# CadC minibinder: substitutions at a basic, mostly helical site

The site on CadC (a cadmium-sensing transcriptional regulator from Eubacteriales) poses a mixed chemical problem. Its surface is mostly helical and carries a lysine and two arginines, so it invites acidic partners. Among these charges sit leucines, a valine and an alanine, which favor nonpolar partners, and a tyrosine and a histidine, which can accept either packing or hydrogen bonds. A lone aspartate adds a spot of negative charge. A binder has to answer the positive charge without giving up the greasy contacts, and this page follows how single side chains affect that balance.

Nothing described here has been made or assayed: the structures are computed, and every statement about binding is a prediction.

The target is CadC: MANLNQSSEDITCQVWFCDEEKVQQIQAELEGVDGMSLILKALADDTRVKIAYALSKTEMCVCDVAKLIGASSNVASYHLRTLNHLGLARYRKDGKMVYYSLADEHIANLVREVFEYARERSRR

The binder is an 87-residue minibinder, and the starting design is: SNEEEESEEDKKEKKEILKELEEAKKLVESEGNVSKEELKEIFMRIAKKLIEYLKDSEEAEDKFDVIEGSIDLDEFELVSLLIERAL

A model of the two together, with the target as the first chain:
């Protein structure tokens, strides 16, 4: 693709100029942005991402989550508290019930997009 | 970090925990240089310092339970995130 020995005034990428400028531009965009991989790792658990998806759709109490994932209340509580302590989920108390929801619409959108992608790959 | 308006002792404790956490994170990234059992001990030690830093409240105990569970599951990168969020 690159034209070797082209002048610096051409309208296309130069072999050595275009590579360096694109990298520097992206590096500048990434500066000061931390935690992307750790957030993705928090969701990279088959059980926890299903819970996050469900919370993107509706509030859920601990027993609903336990039933959803086919696990004990202790296991469901662990996942929900993990999401909460990471700032990905919040809860509210209503009488004796505790209802969880996602803390941020950006996370809800992310999880929904992951779900849609996975669903499309599961279709024959 | 200037997130907390706490005593100088609290600032020193937070800084020490963060320093130990960074060292532990490097060990996790160095695959195979440290056994999983040794990593569990390192992160558990850090987690115990964290709960003392948080003054042993009910909220601190809940955070510790989640961190301990994550250590038991060998989710060390998640443990690091949980500790950072707690500080």
């Amino acid at each position: 693709m690159a034209n070797l020995n082209q002048s610096s005034e051409d309208i296309t990428c130069q072999v050595w100029f275009c590579d360096e400028e694109k990298v520097q531009q992206i590096q500048a965009e990434l500066e000061g942005v931390d935690g992307m991989s750790l957030i993705l790792k928090a969701l990279a658990d088959d059980t926890r991402v299903k819970i996050a998806y469900a919370l993107s759709k509706t509030e859920m109490c601990v027993c609903d989550v336990a039933k959803l994932i086919g696990a004990s209340s202790n296991v469901a509580s662990y996942h929900l508290r993990t999401l909460n302590h990471l700032g990905l989920a919040r809860y509210r108390k209503d009488g004796k019930m505790v209802y969880y929801s996602l803390a941020d619409e950006h996370i809800a959108n992310l999880v929904r997009e992951v779900f849609e992608y996975a669903r499309e790959r599961s279709r024959r | 970090s200037n997130e907390e308006e706490e005593s100088e002792e609290d600032k020193k404790e937070k800084k020490e925990i963060l320093k130990e956490l960074e060292e532990a994170k490097k060990l996790v990234e160095s695959e195979g240089n440290v056994s999983k059992e040794e990593l569990k001990e390192i992160f558990m030690r850090i987690a115990k310092k964290l709960i003392e830093y948080l003054k042993d409240s009910e909220e601190a105990e809940d955070k510790f339970d989640v961190i301990e569970g994550s250590i038991d599951l060998d989710e060390f990168e998640l443990v690091s995130l949980l500790i950072e969020r707690a500080l």

In the starting design, the binder meets the target through its third and fourth helices and the loop between them. On helix 3, binder Asp62 forms a salt bridge with target Arg81 and a hydrogen bond to target His85. Lys63 and Val66 pack nearby, while Ser70 and Leu73 both meet target Tyr78. In the loop, Glu75 pairs with target Arg48 but also sits close to target Asp45, a like charge. On helix 4, Glu77 pairs with target Lys41, Leu78 packs on Thr82, Leu81 on Leu38, and Leu82 on Leu86. Arg85 packs on Leu86 too, and hydrogen-bonds to its backbone.

Each candidate below changes the running best, which at first is the starting design.

## Leu73→Arg

Binder Leu73 lies near the end of helix 3, where it packs on target Tyr78. The substitution replaces a nonpolar side chain with a longer, positively charged one.

In the Leu73→Arg variant, the predicted bond with the target is about as strong as in the running best. The starting design stays in place. The model does not settle on a clear placement for this candidate, so its contacts cannot explain the result.

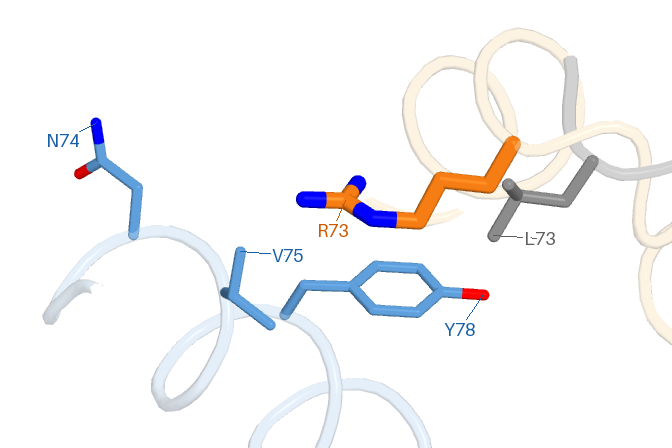
Close-up of Leu73→Arg, with the old side chain in gray, the new one in orange and target residues Asn74, Val75 and Tyr78 in blue. Only one of the repeated predictions is pictured each time, with dashes for its possible hydrogen bonds; the text follows the consensus of the predictions, so the two can differ.

## Ser70→Ile

Binder Ser70, on helix 3, makes a hydrogen bond to target Tyr78. Isoleucine is larger and has no polar group on its side chain.

Per the model, Ser70→Ile probably lowers affinity for the target. The substitution is not kept. No reliable arrangement emerges for the new side chain, but the loss of serine's hydrogen-bonding group is a likely cause.

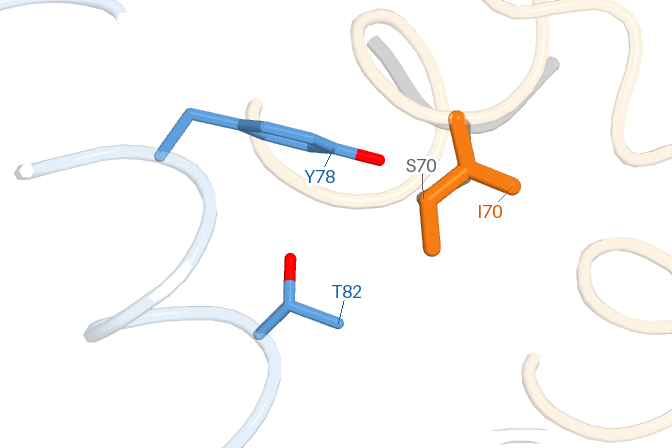
Close-up of Ser70→Ile beside target residues Tyr78 and Thr82.

## Asp62→Asn

Binder Asp62 sits early in the contacting part of helix 3, with a salt bridge to target Arg81 and a hydrogen bond to target His85. Asparagine is close in size and still polar, but neutral.

Benchmarked against the running best, the Asp62→Asn variant is ranked lower for predicted binding. The starting design remains the running best. The computed pose is too uncertain to read contacts from; the missing negative charge, which Arg81 would otherwise pair with, probably matters.

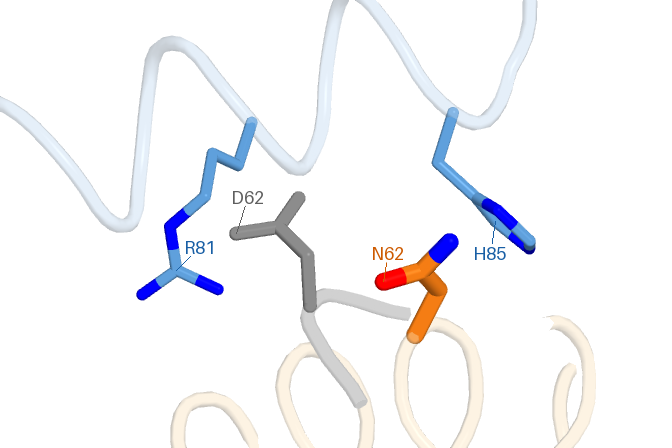
Close-up of Asp62→Asn beside target residues Arg81 and His85.

## Leu78→Ile

Binder Leu78, on helix 4, packs on target Thr82. Isoleucine keeps the same size and nonpolar character but branches closer to the backbone.

Predicted affinity for the target after Leu78→Ile: improved. The substitution is carried forward. Ile78 now packs on target Arg48 instead of Thr82, and binder Glu75 gains a hydrogen bond to target Tyr78. That extra polar contact may contribute, though the contacts alone do not show why the branched side chain does better.

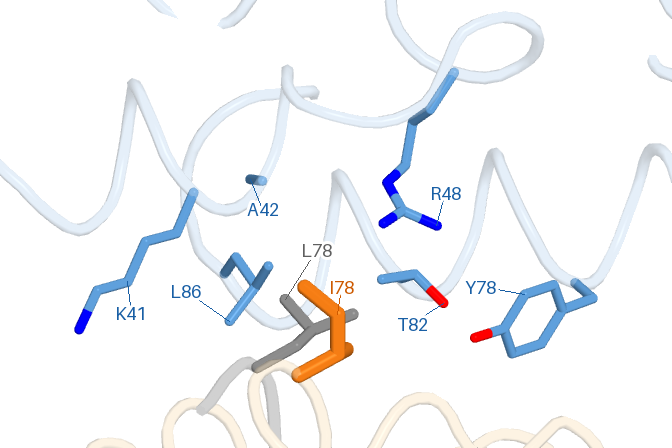
Close-up of Leu78→Ile beside target residues Lys41, Ala42, Arg48, Tyr78, Thr82 and Leu86.

## Lys63→Leu

Binder Lys63 is the neighbor of Asp62 on helix 3. In the running best it only grazes target His85. Leucine trades its long charged chain for a compact nonpolar one.

In the Lys63→Leu variant, the predicted bond with the target is stronger than in the running best. Leu63 joins Ile78 in the new running best. The leucine packs firmly against His85, which suggests that a nonpolar side chain makes better use of this spot than a charged one.

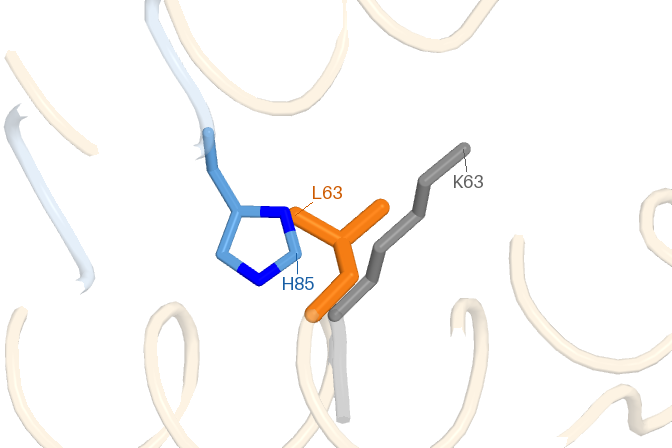
Close-up of Lys63→Leu beside target residue His85.

## Leu63→Thr

The same position is now tried with threonine. Binder Leu63 packs on target His85; threonine is shorter and carries a hydroxyl group.

Per the model, Leu63→Thr probably lowers affinity for the target, and by a wide margin. Leu63 stays. Threonine has only slight contact with His85, so the likely reason is the loss of nonpolar surface.

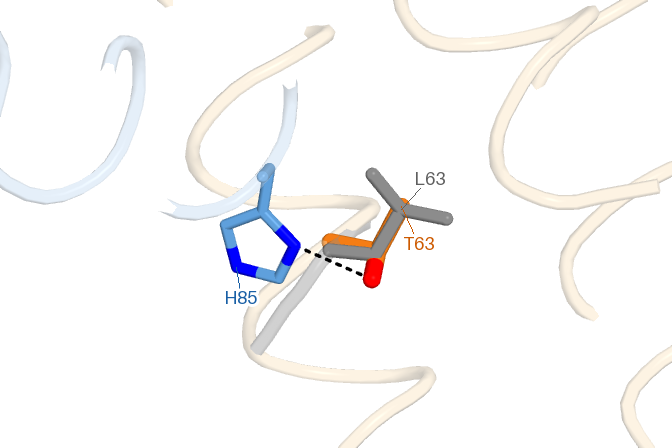
Close-up of Leu63→Thr beside target residue His85.

## Glu75→Tyr

Binder Glu75, in the loop between helices 3 and 4, has a salt bridge with target Arg48 and a hydrogen bond to target Tyr78, and it lies near the like charge of target Asp45. Tyrosine removes the negative charge and brings in an aromatic ring.

Benchmarked against the running best, the Glu75→Tyr variant is ranked lower for predicted binding. Glu75 is retained. The new ring packs on Tyr78, but the salt bridge is gone, and binder Arg85 loses its hydrogen bond to the backbone of target Leu86. Relief from Asp45 and new aromatic packing apparently do not make up for the lost charge pairing.

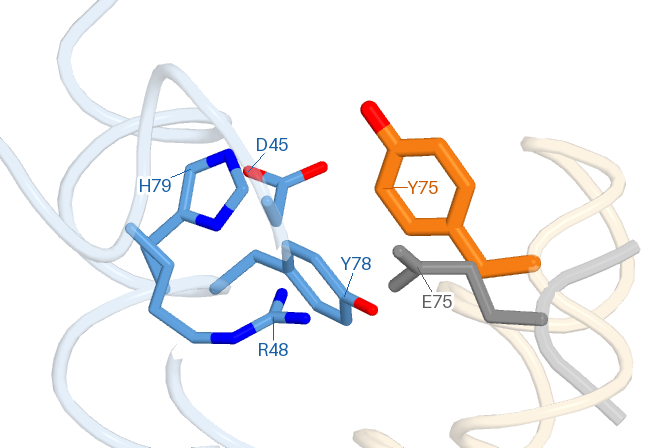
Close-up of Glu75→Tyr beside target residues Asp45, Arg48, Tyr78 and His79.

## Asp62→Asn with Ile78 and Leu63 in place

This substitution returns in the improved background. Binder Asp62 still pairs with target Arg81 and hydrogen-bonds to target His85, and now packs on His85 as well.

Predicted affinity for the target after Asp62→Asn: sharply reduced. Asp62 stays. Here the pose is clear enough to read: asparagine keeps a hydrogen bond to His85 but has no salt bridge with Arg81. The lost charge is again the probable cause.

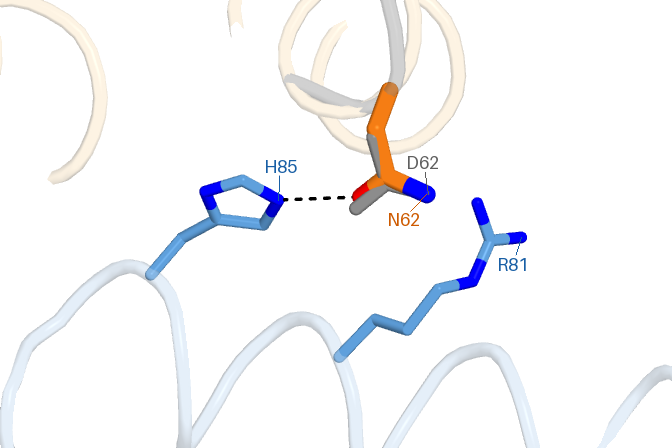
Close-up of Asp62→Asn in the Ile78/Leu63 background, beside target residues Arg81 and His85.

## Leu73→Asp

Binder Leu73 packs on target Tyr78. Aspartate is shorter and negatively charged.

In the Leu73→Asp variant, the predicted bond with the target is weaker than in the running best. Leu73 is kept. Asp73 has little contact with Tyr78, and its short, charged side chain likely offers too little surface for the ring.

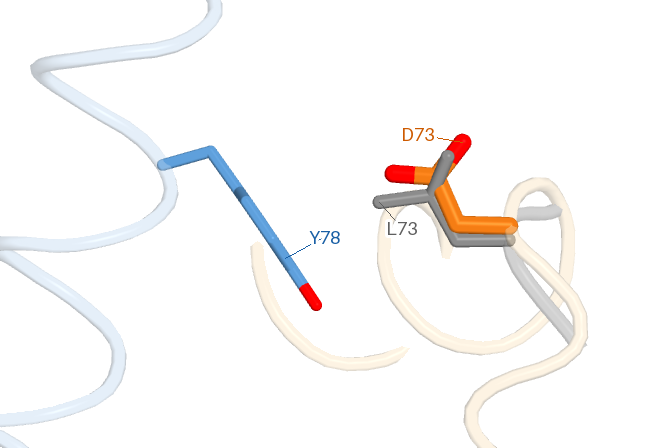
Close-up of Leu73→Asp beside target residue Tyr78.

## Val66→Ile

Binder Val66, in the middle of helix 3, packs on target Arg81, Thr82 and His85. Isoleucine is also nonpolar and branched, but slightly larger.

Per the model, Val66→Ile probably lowers affinity for the target. Val66 remains. Isoleucine packs on Tyr78, Arg81 and Thr82, gaining the tyrosine but losing His85. The added bulk may fit less well here, although the exchange of contacts does not settle the matter.

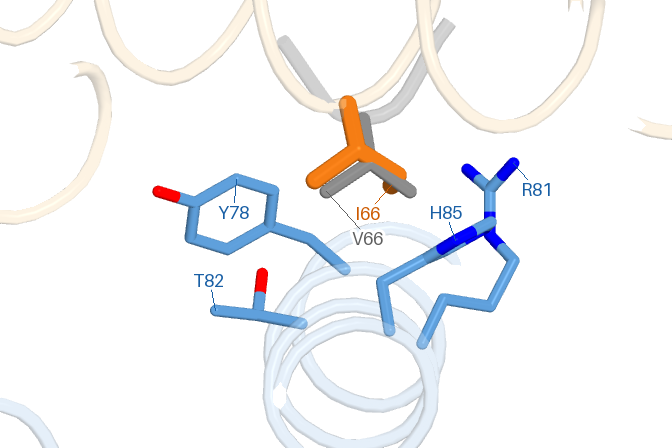
Close-up of Val66→Ile beside target residues Tyr78, Arg81, Thr82 and His85.

## Leu81→Ala

Binder Leu81, on helix 4, packs on target Leu38 and Lys41. Alanine is nonpolar too, but much smaller.

Benchmarked against the running best, the Leu81→Ala variant is ranked lower for predicted binding. Leu81 stays. Ala81 still packs on Leu38 but no longer on Lys41, and a salt bridge between binder Asp65 and target Arg81 disappears elsewhere. The smaller nonpolar surface is a likely part of the loss.

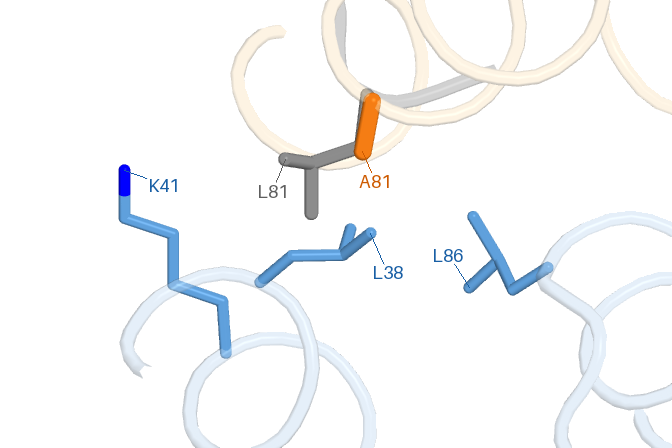
Close-up of Leu81→Ala beside target residues Leu38, Lys41 and Leu86.

## Ser70→Val

Binder Ser70 both hydrogen-bonds to target Tyr78 and packs on it. Valine is only modestly larger than serine, but it is nonpolar.

Predicted affinity for the target after Ser70→Val: reduced. Ser70 is kept. Valine loses both contacts with Tyr78 and makes only a faint one with Thr82. As with isoleucine, the missing polar group is the probable reason.

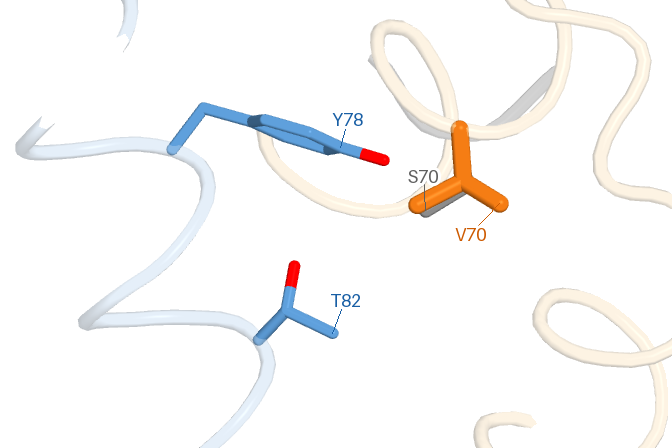
Close-up of Ser70→Val beside target residues Tyr78 and Thr82.

## Leu73→Arg with Ile78 and Leu63 in place

Arginine is tried again at position 73, now in the improved background. Binder Leu73 still packs on target Tyr78.

In the Leu73→Arg variant, the predicted bond with the target is stronger than in the running best. Arg73 is carried forward alongside Ile78 and Leu63. It packs on Tyr78 just as leucine does, so the contacts do not explain the gain. One possibility is that its long, positively charged side chain suits the electron-rich ring, which the short, negative aspartate does not.

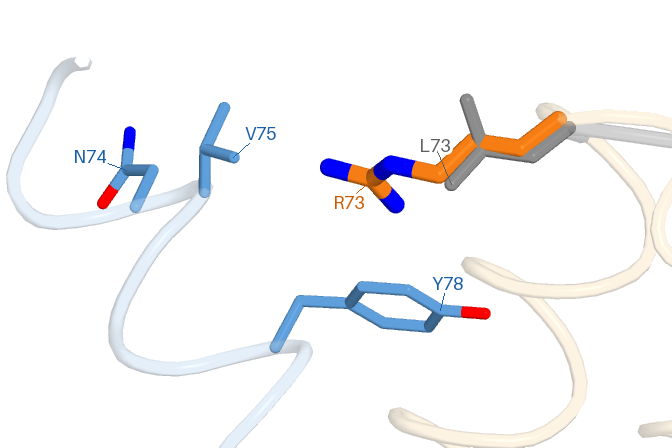
Close-up of Leu73→Arg in the Ile78/Leu63 background, beside target residues Asn74, Val75 and Tyr78.

## Leu82→Lys

Binder Leu82, on helix 4, packs on target His85 and Leu86. Lysine is longer and positively charged.

Per the model, Leu82→Lys probably lowers affinity for the target by a large amount. Leu82 stays. The lysine has no dependable predicted placement, but a charged group is likely a poor replacement for leucine beside a nonpolar residue such as Leu86.

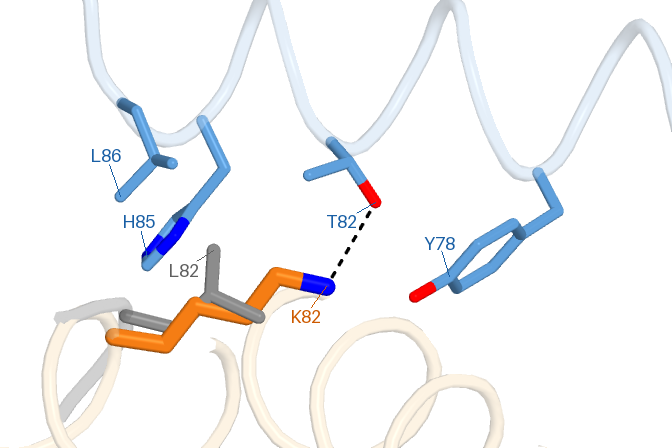
Close-up of Leu82→Lys beside target residues Tyr78, Thr82, His85 and Leu86.

## Arg85→Phe

Binder Arg85, near the end of helix 4, hydrogen-bonds to the backbone of target His85 and Leu86 and packs on Leu86. Phenylalanine offers an aromatic ring but cannot form side-chain hydrogen bonds of this kind.

Benchmarked against the running best, the Arg85→Phe variant is ranked lower for predicted binding. Arg85 is retained. Phe85 packs on His85, Leu86 and Gly87, so packing here actually broadens. The lost hydrogen bonds probably cost more. Elsewhere, binder Ser70 no longer packs on Tyr78, nor Ile78 on Arg48.

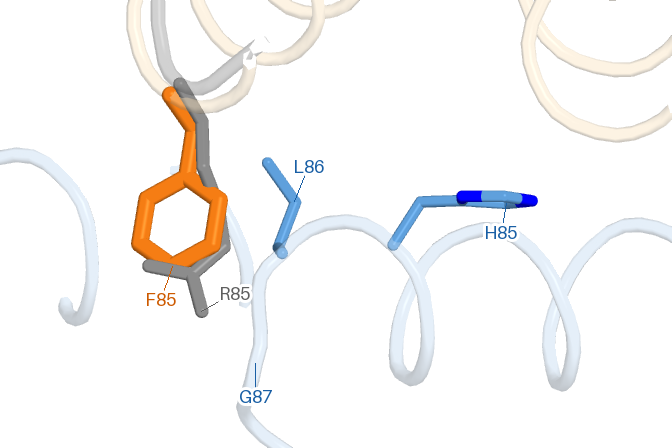
Close-up of Arg85→Phe beside target residues His85, Leu86 and Gly87.

## Gly69→Gln

Binder Gly69, on helix 3, has no side chain and comes only marginally into contact with target Tyr78. Glutamine adds a long, polar, uncharged one.

Predicted affinity for the target after Gly69→Gln: improved. Gln69 enters the running best. It packs on Tyr78, and binder Val66 now packs there as well. The likely benefit is the extra side-chain surface against the tyrosine.

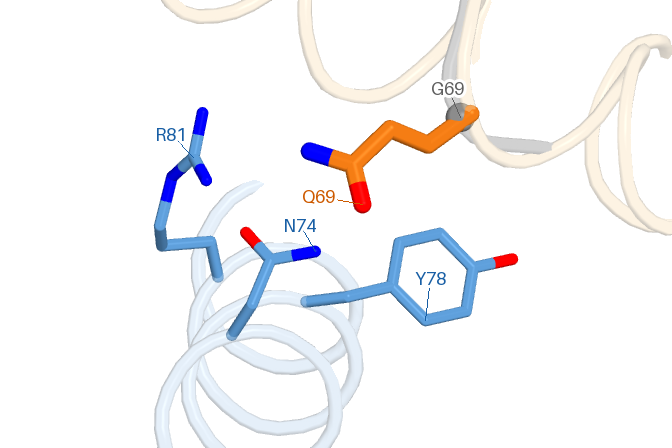
Close-up of Gly69→Gln beside target residues Asn74, Tyr78 and Arg81.

## Glu6→Leu

Binder Glu6 lies in a loop near the start of the chain, with no lasting contact with the target. Leucine replaces its negative charge with a nonpolar side chain.

In the Glu6→Leu variant, the predicted bond with the target is about as strong as in the running best. Glu6 is kept. Leucine finds no stable target contact either, which fits the absence of a clear effect.

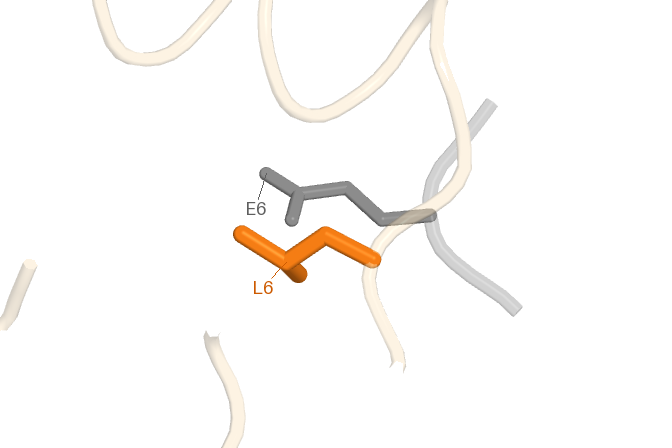
Close-up of Glu6→Leu, where no target residue is near enough to be drawn.

## The resulting design

The overall best is the candidate with Leu63, Gln69, Arg73 and Ile78. It is predicted to bind far better than the starting design, and its modelled interface is confident.

Final binder sequence: SNEEEESEEDKKEKKEILKELEEAKKLVESEGNVSKEELKEIFMRIAKKLIEYLKDSEEAEDLFDVIEQSIDRDEFEIVSLLIERAL

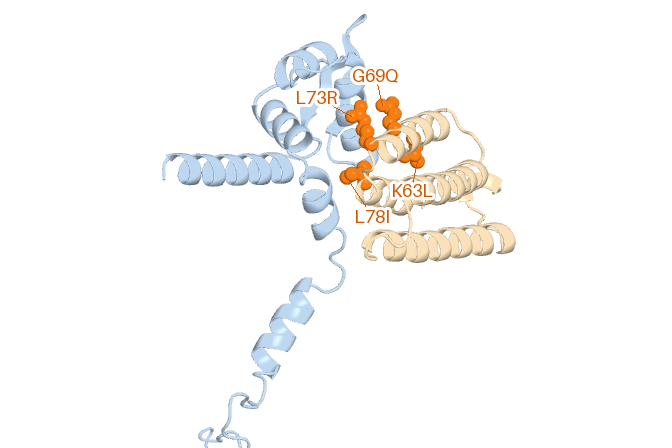
The whole final complex, with the target in pale blue, the binder in pale orange and the side chains that differ from the start as orange spheres.

## What this target wants from a binder

The predictions favor keeping acidic side chains opposite the basic residues of CadC. Asp62 is the clearest case: neutral asparagine is predicted to be worse in both backgrounds, even when a hydrogen bond to His85 survives. Glu75, facing Arg48, also outranks tyrosine. Glu77 and Asp65 pair with Lys41 and Arg81 in the final model, but neither is varied, so their value is only inferred.

Around His85 and Leu86, the predictions favor well-sized nonpolar side chains. Leucine is preferred at position 63 over lysine and threonine, and at 82 over lysine. At 81, leucine outranks the smaller alanine. Bigger is not always better, though: at 66, valine is preferred to isoleucine. At 78, isoleucine outranks leucine for reasons the contacts leave open.

Tyr78 rewards a mixture. Ser70 should stay small and polar, since isoleucine and valine both rank lower. Gln69 is favored over glycine. At 73, arginine is neutral in the first background and favorable in the later one, while aspartate ranks below leucine; arginine is therefore a reasonable choice, but one that may depend on its surroundings.

At the end of helix 4, Arg85 is worth keeping for its hydrogen bonds to the target backbone, which phenylalanine's broader packing does not appear to replace. The main things to avoid are neutralizing the acidic partners, placing a charge at position 82, and trading a working polar contact for bulk alone. Changes far from the interface, judging by the single example at position 6, are expected to matter little.